A Designed Minibinder Against Ribosome Maturation Factor RimP

Target, ribosome maturation factor RimP (Terrabacteria group): MDLQITKTILEPFLKEHDLIFYDVELVKEFGYLILRVTLDKKGGIDVDTLGLANEYLSERIDKYDSDMPEYLLEVSSPGAEKVLRNDEEILESIGMYTHVEVENMIYEGELVEADPMSITLRINIKGRFKKMNIKKEEIKLIRLAVKI

Starting binder, a 66-residue minibinder: MTLYELILAIARRAEDKGLVEVEDKGNAILVIDPNGKFRAIRPNGFDDSDTPEQDERFLKLYDELQ

Backbone model:
């Protein structure tokens, strides 16, 4: 099965509900095949909308792949620690608390600015807030984080 | 017991242990993790009648969640 067909099937639903396609994967867990689709929404997605997306996809997927074996269909959100995978996701996360890994350091703080080459975090160092500019080329991982 | 009902039972046991919140919508099982991740899960393409052999994997997992 071409997993990107899942995105094509969902496009009308995504547009109607202002949703963002995040990821699709096909994995085997607990002895069952799982088709896992991850959707996001600016400002957060509610669980009832994921249920509707699950039903929408379930009703339509057989048209595109009648050879698909038995599987569990999972439609999910990225969670509070979403990995930011590209410039668009980084820009959408301005104002949010982030976790940023570079080769030898981990920084956690609010993402306050982003441009094509770099990001700027507002971090707390020993009780003082400071802005830190980090080159995107140095970033090994950037994700959302829960502020403790 | 159907596979849907078995999945719901496993989810409910995790809910009883405080690991998740669960809502059964009848057509999908909604699961809310403590980290804010939401999931909607349903079996597709399974026969409504279960055999004991098809259930053993989930029953074993259910027992391991004790």
């Amino acid at each position: 099965m071409d997993l990107q067909i899942t995105k094509t099937i969902l496009e009308p639903f995504l547009k109607e509900h202002d949703l963002i396609f995040y990821d699709v994967e096909l994995v085997k867990e607990f002895g069952y095949l799982i088709l896992r689709v991850t959707l996001d929404k600016k400002g957060g997605i509610d669980v009832d909308t994921l249920g509707l997306a699950n039903e929408y996809l379930s009703e339509r997927i057989d048209k595109y792949d009648s050879d698909m074996p038995e599987y569990l269909l999972e439609v999910s959100s990225p969670g509070a620690e979403k990995v930011l995978r590209n410039d668009e996701e980084i820009l959408e996360s301005i104002g949010m608390y982030t976790h940023v890994e570079v080769e030898n350091m981990i920084y956690e703080g609010e993402l306050v600015e982003a441009d094509p080459m770099s990001i700027t975090l507002r971090i707390n160092i020993k009780g003082r807030f400071k802005k830190m500019n980090i080159k995107k080329e140095e970033i090994k991982l950037i994700r959302l984080a829960v502020k403790i | 017991m159907t596979l849907y009902e078995l999945i719901l039972a496993i989810a409910r046991r995790a809910e009883d242990k405080g690991l998740v919140e669960v809502e059964d919508k009848g057509n999908a099982i909604l699961v809310i993790d403590p980290n804010g991740k939401f999931r909607a899960i349903r079996p597709n393409g399974f026969d409504d009648s279960d055999t004991p052999e098809q259930d053993e994997r989930f029953l074993k997992l259910y027992d391991e969640l004790q």

RimP assists in the assembly of the small ribosomal subunit. Everything said here about structure and binding came from computer prediction, and nothing was measured.

The site combined three surfaces of the target. One was a helical stretch bearing Val47, Asp48, Leu50, Asn54, Glu55, Ser58 and Asp62, which mixes nonpolar, polar and acidic side chains. The second was the strand from Tyr71 to Ser76, and the third was a patch around Phe30, Gly31 and Tyr32. In the starting model, the binder's third strand (residues 36 to 44) paired with the target strand through backbone hydrogen bonds and also faced the helical stretch. The binder's second helix lay against the Phe30 patch. Each design below was compared with the running best, which at first was the starting binder.

Design 1. The mutations were Leu30 to Met in the binder's second strand and Arg42 to Asp in its third. The pair underperformed the running best in silico, which stayed unchanged. Leu30 had rested on the target's Val47, while Arg42 had packed on the target's Asn54 and Ser58 and hydrogen-bonded to Ser58. The variant had no reliable predicted placement, so its new contacts are unknown. An acidic residue at 42 probably suits this site poorly, because the target's Asp48 and Glu55 are nearby, but the two mutations were not separated.

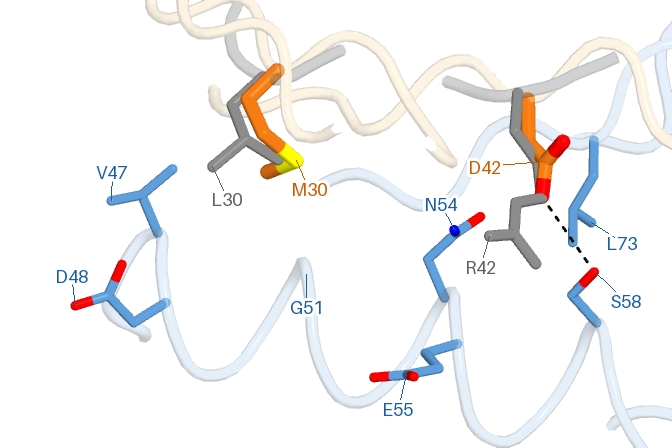
Binder mutations Arg42 to Asp and Leu30 to Met, old side chains gray and new ones orange, with target residues including Val47, Asn54, Glu55 and Ser58 in blue. Dashes in these pictures mark polar contacts in a single prediction; some don't hold up in repeat predictions, and the text doesn't count them.

Design 2. Ile41 to Leu, in the third strand, was the only mutation. It was predicted to be deleterious, and Ile41 was kept. Ile41 had packed against the target's Glu74. Leu is just as nonpolar and about the same size, and the model gave no trustworthy pose for it, so the contacts do not explain the loss.

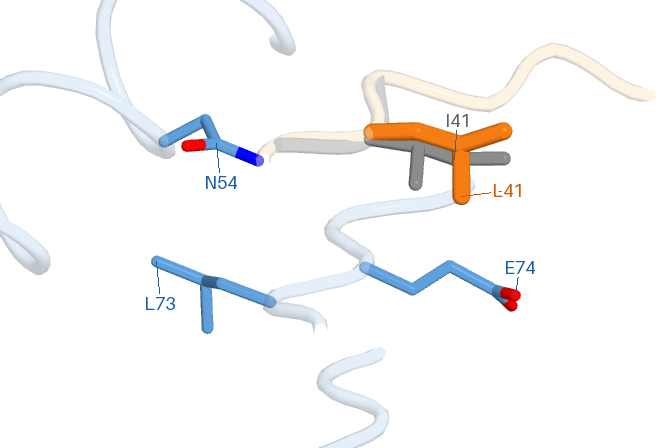
Binder mutation Ile41 to Leu, with target residues Asn54, Leu73 and Glu74.

Design 3. Lys37 to His, in the third strand, was combined with Phe58 to Trp, in the second helix. Together they were predicted to be neutral, and neither was carried forward. His37 gained a side-chain hydrogen bond to the backbone of the target's Ser77. Trp58 extended from the target's Tyr32 to Phe30 and Leu72 as well, and hydrogen-bonded to Tyr32. Elsewhere, the binder's Lys25 lost its salt bridge with the target's Asp48, and Phe38 lost contact with Leu50. These losses may have offset the gains.

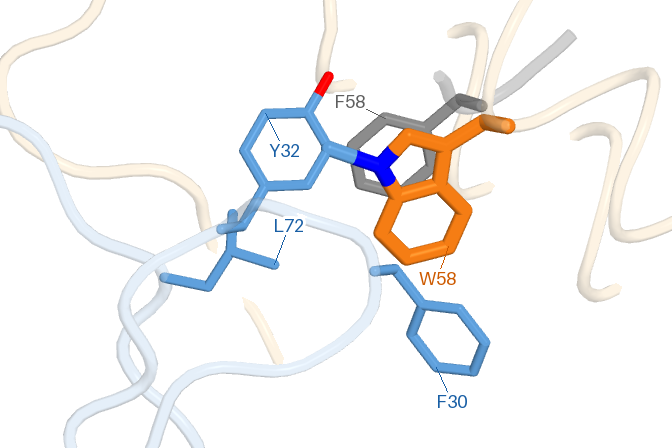
Binder mutation Phe58 to Trp, with target residues Phe30, Tyr32 and Leu72.

Design 4. Here Gly36 to Tyr, in the third strand, accompanied Phe46 to Lys, in the loop that follows it. The combination was predicted to destabilize the complex severely, and the running best stood. Gly36 had made only slight contact with the target's Ser77 and Gly79. Phe46 had covered the target's Tyr32, Glu70, Tyr71 and Leu72. No dependable pose was predicted for the variant. A charged Lys is probably a poor replacement for an aromatic ring on this largely nonpolar patch, though Tyr36 may share the blame.

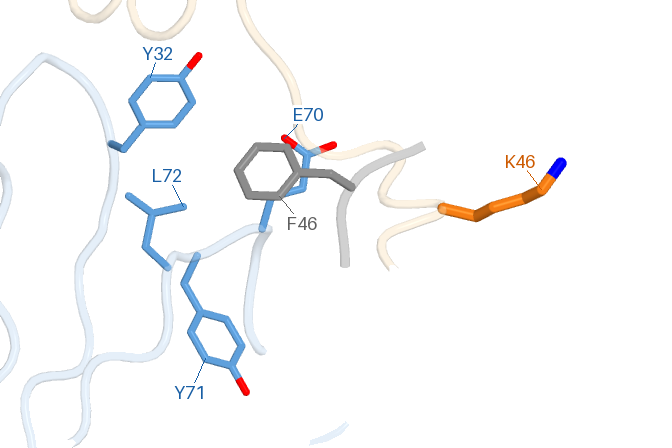
Binder mutation Phe46 to Lys, the variant laid onto the earlier design's pose, with target residues Tyr32, Glu70, Tyr71 and Leu72.

Design 5. Phe38 to Tyr, in the third strand, came with Arg57 to Lys, in the second helix. In silico the design neither outperformed nor underperformed the running best, which was retained. Tyr38 kept every contact of Phe38: the target's Ile45, Asp46, Val47 and Leu50, plus backbone hydrogen bonds to Ser77. Lys57 lost Arg57's side-chain hydrogen bond to the backbone of the target's Gly31 and its packing on Tyr32. Tyr keeps the aromatic ring of Phe, which probably explains why position 38 tolerated it.

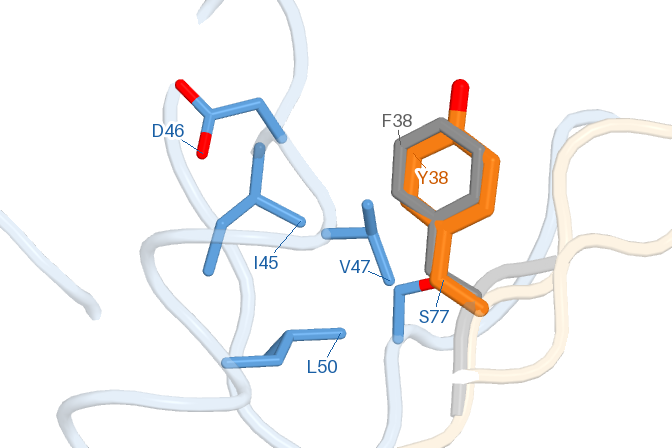
Binder mutation Phe38 to Tyr, with target residues Ile45, Asp46, Val47, Leu50 and Ser77.

Design 6. Phe46 to Met was tested alone. It was predicted to bind about as tightly as the running best and was not adopted. Met46 left the target's Tyr32, Tyr71 and Leu72 and only lightly contacted Ser66, Met68, Pro69 and Glu70. The binder's Lys25 and Asn27 also lost their polar contacts with the target's Asp48 and Glu55. New packing by Leu3 on Glu70 and by Asn44 on Leu73 may have compensated, but the contacts do not settle the matter.

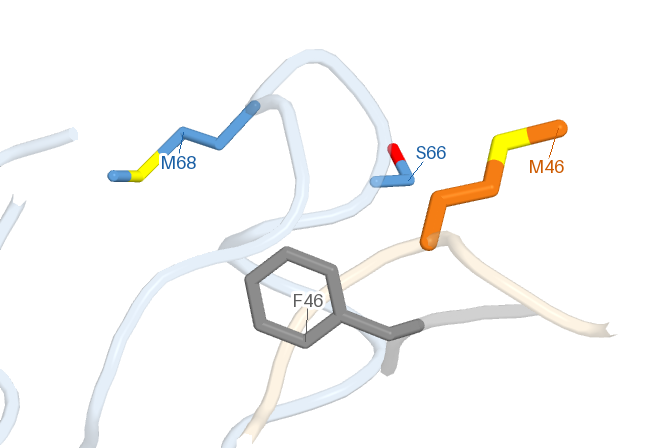
Binder mutation Phe46 to Met, the old binder laid onto the new pose, with target residues Ser66 and Met68.

Design 7. The mutations were Ile32 to Thr, in the second strand, and Asn44 to Lys, near the end of the third. The design outperformed the running best in silico, so both were carried forward. Thr32 kept only light contact with the target's Val47. Lys44 formed a salt bridge with the target's Asp62 and hydrogen-bonded to both the side chain and backbone of Ser58, while its backbone stayed paired with Tyr71. A positive charge facing Asp62 likely helped, although the share due to Thr32 is unknown.

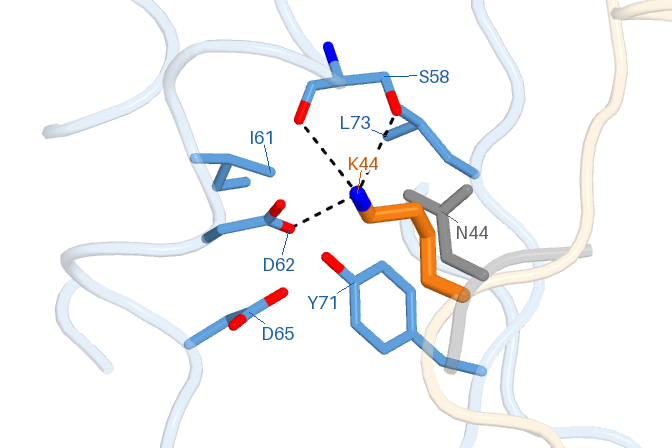
Binder mutation Asn44 to Lys, with target residues Ser58, Ile61, Asp62, Asp65, Tyr71 and Leu73.

Design 8. Three third-strand mutations were made together: Gly36 to Asp, Phe38 to Leu and Arg42 to Ile. The design was predicted to bind much more weakly, and all three were dropped. Before the change, Phe38 had packed on the target's Ile45, Asp46, Val47, Leu50 and Ser77, and Arg42 had hydrogen-bonded to Asn54 and Ser58. With no reliable pose for the variant, the contacts cannot show which mutation did the damage.

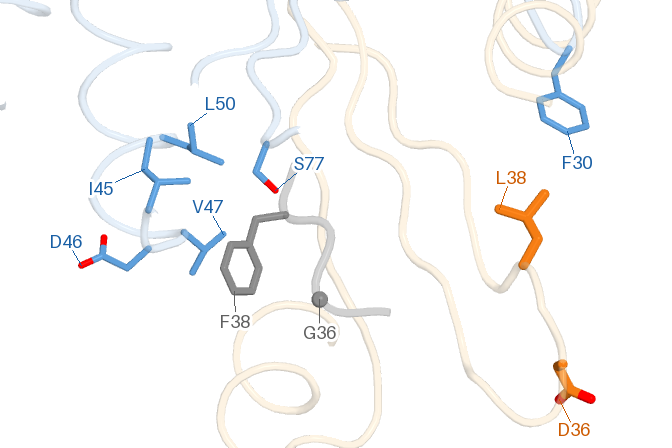
Binder mutations Phe38 to Leu and Gly36 to Asp, the variant laid onto the earlier design's pose, with target residues including Ile45, Val47, Leu50 and Ser77.

Design 9. This design combined Phe38 to Thr, Lys44 to Asn and Arg57 to His. It was predicted to be strongly deleterious, and the running best was unchanged. Thr38 kept its backbone bonds to the target's Ser77 and its packing on Val47 and Leu50, but lost Ile45 and Asp46. Asn44 gave up the salt bridge with the target's Asp62. His57 exchanged Tyr32 for Phe30. Thr is small and partly polar, so it probably covers this patch less well than Phe, but the three effects were not isolated.

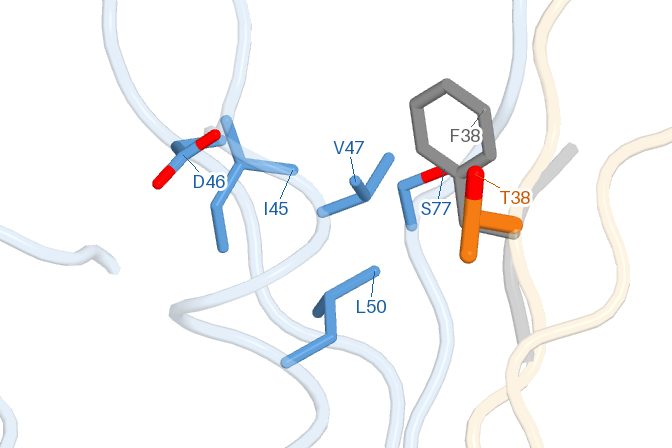
Binder mutation Phe38 to Thr, with target residues Ile45, Asp46, Val47, Leu50 and Ser77.

Design 10. Ile7 to Leu, in the first helix, was paired with Arg42 to Lys. The prediction was neutral, and neither mutation was kept. Leu7 still packed on the target's Leu72. Lys42 held its hydrogen bond to the target's Ser58 but lost the one to Asn54 and the contact with Glu55. Keeping the positive charge at 42 may have limited the cost.

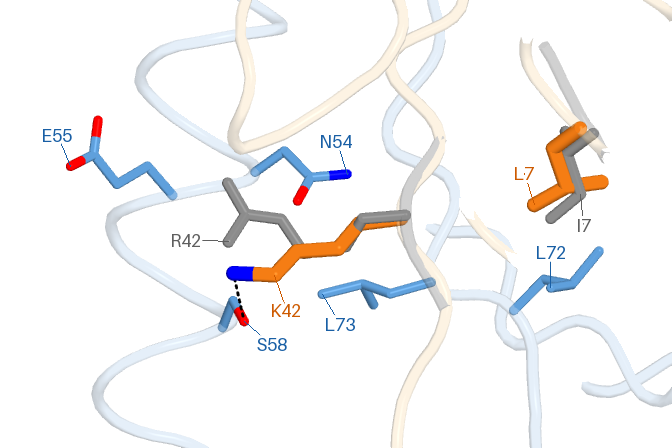
Binder mutations Arg42 to Lys and Ile7 to Leu, with target residues Asn54, Glu55, Ser58, Leu72 and Leu73.

Design 11. Phe38 to Met was the single mutation. It was predicted to stabilize the complex relative to the running best, and Met38 was carried forward. Met38 retained contact with the target's Ile45, Asp46, Val47 and Ser77, along with the backbone bonds to Ser77, but released Leu50. The binder's Lys37 gained a side-chain hydrogen bond to the backbone of Ser77. Met is long and nonpolar, which likely suits this patch, yet such small contact changes explain the gain only in part.

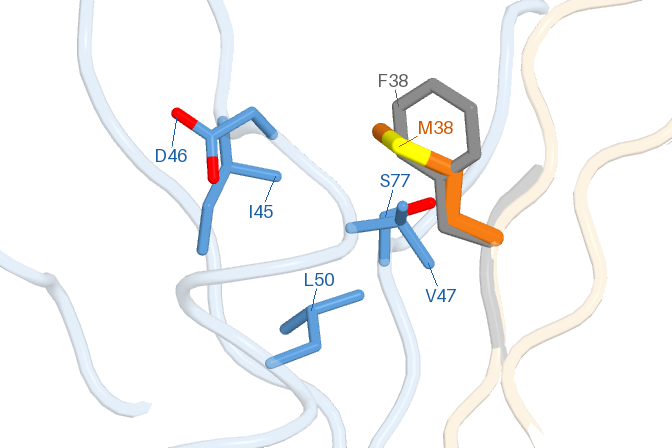
Binder mutation Phe38 to Met, with target residues Ile45, Asp46, Val47, Leu50 and Ser77.

Design 12. Arg39 to Ala and Ile41 to Leu, both in the third strand, were introduced together. The pair was predicted to bind more weakly, and the running best kept Arg39 and Ile41. Ala39 still touched the target's Glu74 and Ser76, and Leu41 still met Glu74. Lys37 lost its hydrogen bond to Ser77. Removing a positive charge beside Glu74 may have hurt, but Ile41 to Leu had already underperformed alone in an earlier background.

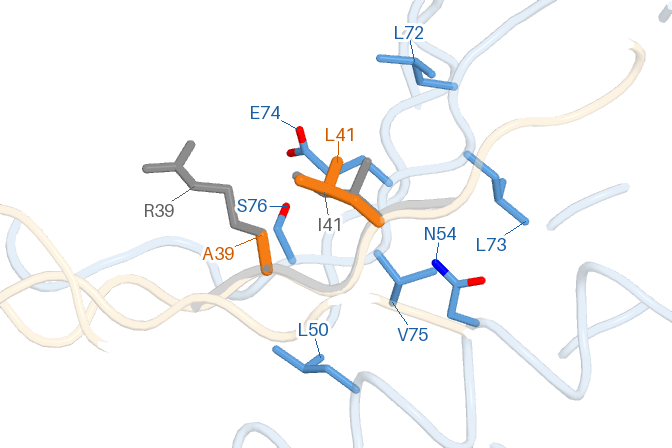
Binder mutations Arg39 to Ala and Ile41 to Leu, with target residues including Leu73, Glu74, Val75 and Ser76.

Design 13. Ala40 to Gly, in the third strand, was joined by Arg57 to Tyr, in the second helix. This design underperformed in silico, and neither mutation was retained. Gly40 kept its backbone bonds to the target's Asn54 and Val75 but lost packing on Leu50 and Asn54. Tyr57 touched Phe30 and Tyr32 but gave up Arg57's salt bridge with the target's Glu70. An uncharged Tyr cannot replace that bridge, which may be part of the reason.

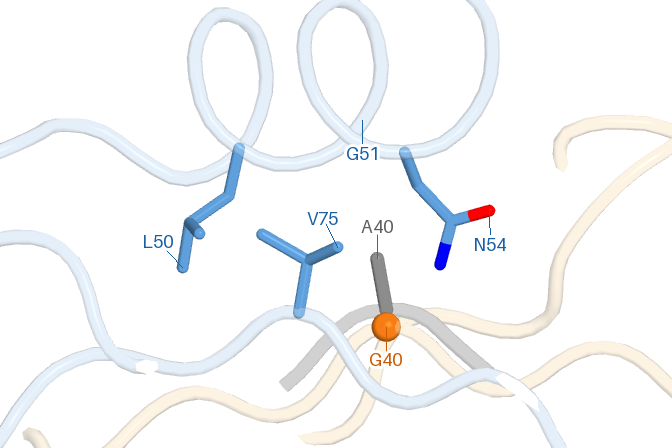
Binder mutation Ala40 to Gly, with target residues Leu50, Gly51, Asn54 and Val75.

Design 14. Leu30 to Phe and Arg42 to His were the mutations. They were predicted to destabilize the complex by a large margin and were rejected. Phe30 packed on the target's Val47 and added Gly51. His42 kept hydrogen bonds to Asn54 and Ser58. Lys37 lost its bond to Ser77, and Met38 lost its packing there, but Lys25 regained a salt bridge with Asp48. These modest shifts do not account for so large a drop.

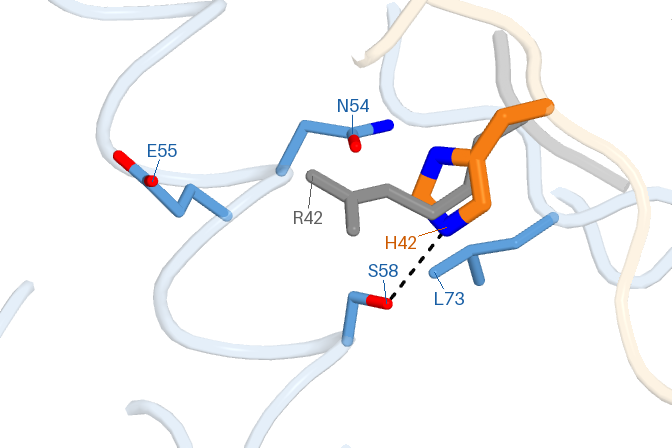
Binder mutation Arg42 to His, with target residues Asn54, Glu55, Ser58 and Leu73.

Design 15. Lys44 to Gln was tested alongside Lys60 to Leu, in the second helix. The outcome was predicted to be neutral, so both lysines stayed. Gln44 kept the hydrogen bonds to the target's Ser58 and replaced the salt bridge to Asp62 with a hydrogen bond, which may be why little changed. Neither Lys60 nor Leu60 held a steady contact with the target.

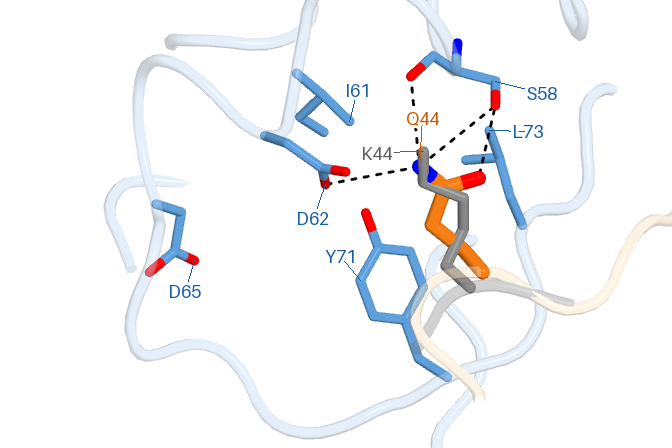
Binder mutation Lys44 to Gln, with target residues Ser58, Ile61, Asp62, Asp65, Tyr71 and Leu73.

Design 16. Ala28 to Gln, in a loop, was combined with Lys60 to Leu and Glu64 to Tyr, both in the second helix. The trio was predicted to be beneficial, and all three were carried forward. Gln28 hydrogen-bonded to the backbone of the target's Gly51 and packed on Asn54. Leu60 now reached Phe30. Glu64 had touched only Phe30, whereas Tyr64 spanned Phe30, Ile34, Leu72 and Glu74, with a hydrogen bond to Glu74. The larger aromatic side chain probably helped, but no single mutation can be credited.

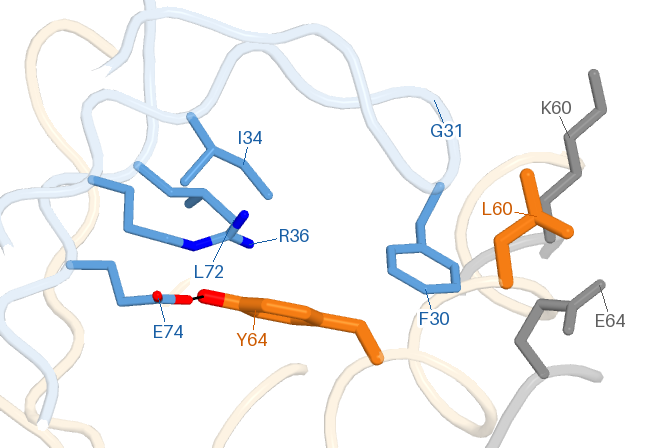
Binder mutations Glu64 to Tyr and Lys60 to Leu, the old binder laid onto the new pose, with target residues including Phe30, Ile34, Leu72 and Glu74.

Design 17. Ala40 to Gly, Arg42 to Tyr and Arg57 to Lys were made together. The design was predicted to match the running best, and none was adopted. Gly40 lost its packing on the target's Leu50 and Asn54. Tyr42 kept only its backbone pairing with Leu73, and Lys57 lost the hydrogen bond to Gly31. New hydrogen bonds from the binder's Asn27 to Glu55 and from Gln28 to Asn54 may have made up the difference.

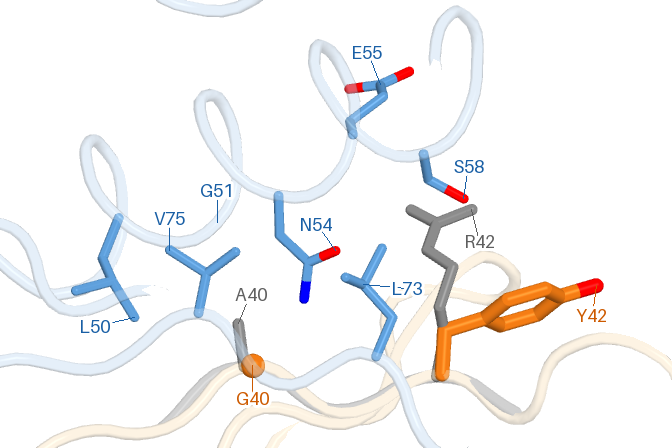
Binder mutations Ala40 to Gly and Arg42 to Tyr, with target residues including Leu50, Asn54, Glu55, Ser58 and Leu73.

The overall best was therefore Design 16, which carries Ala28 to Gln, Ile32 to Thr, Phe38 to Met, Asn44 to Lys, Lys60 to Leu and Glu64 to Tyr. It was predicted to bind far more tightly than the starting binder.

Final binder: MTLYELILAIARRAEDKGLVEVEDKGNQILVTDPNGKMRAIRPKGFDDSDTPEQDERFLLLYDYLQ

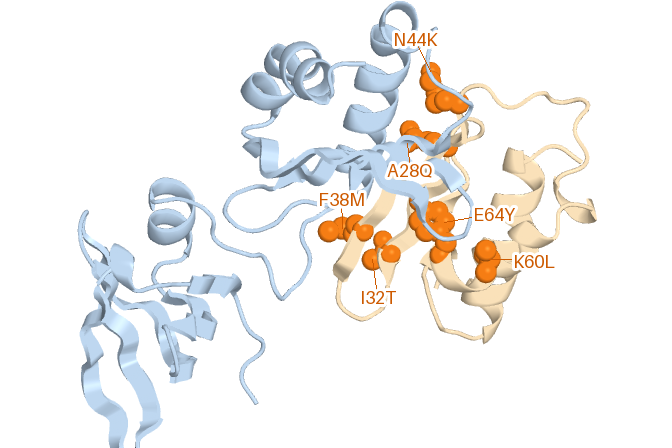
The whole final complex, target pale blue and binder pale orange, with side chains that differ from the start shown as orange spheres.

What this target wants from a binder, as far as the predictions go, is a strand paired with its Tyr71 to Ser77 segment and side chains matched to the surfaces on either side. Position 38 favors a long nonpolar side chain. Met did best there, Tyr matched Phe, and Thr and Leu appeared only in combinations that failed badly. Position 44 favors a side chain that can reach Ser58 and Asp62: Lys came in with a gain, and Gln held level.

At position 42, Arg is a sound default and Lys looked tolerable. Asp, His and Ile all came in losing combinations, while Tyr was neutral in one mixed design. Position 41 favors Ile over Leu, for reasons the contacts leave open. At position 46, nonpolar Phe or Met is the safer choice, and Lys is suspect.

On the second helix, the predictions favor a large aromatic at 64 and a nonpolar residue at 60 against the Phe30 patch, with a basic residue at 57. Gln at 28 is promising. The support for 28, 60 and 64 comes mainly from one combined design, so testing each alone would be the natural next step.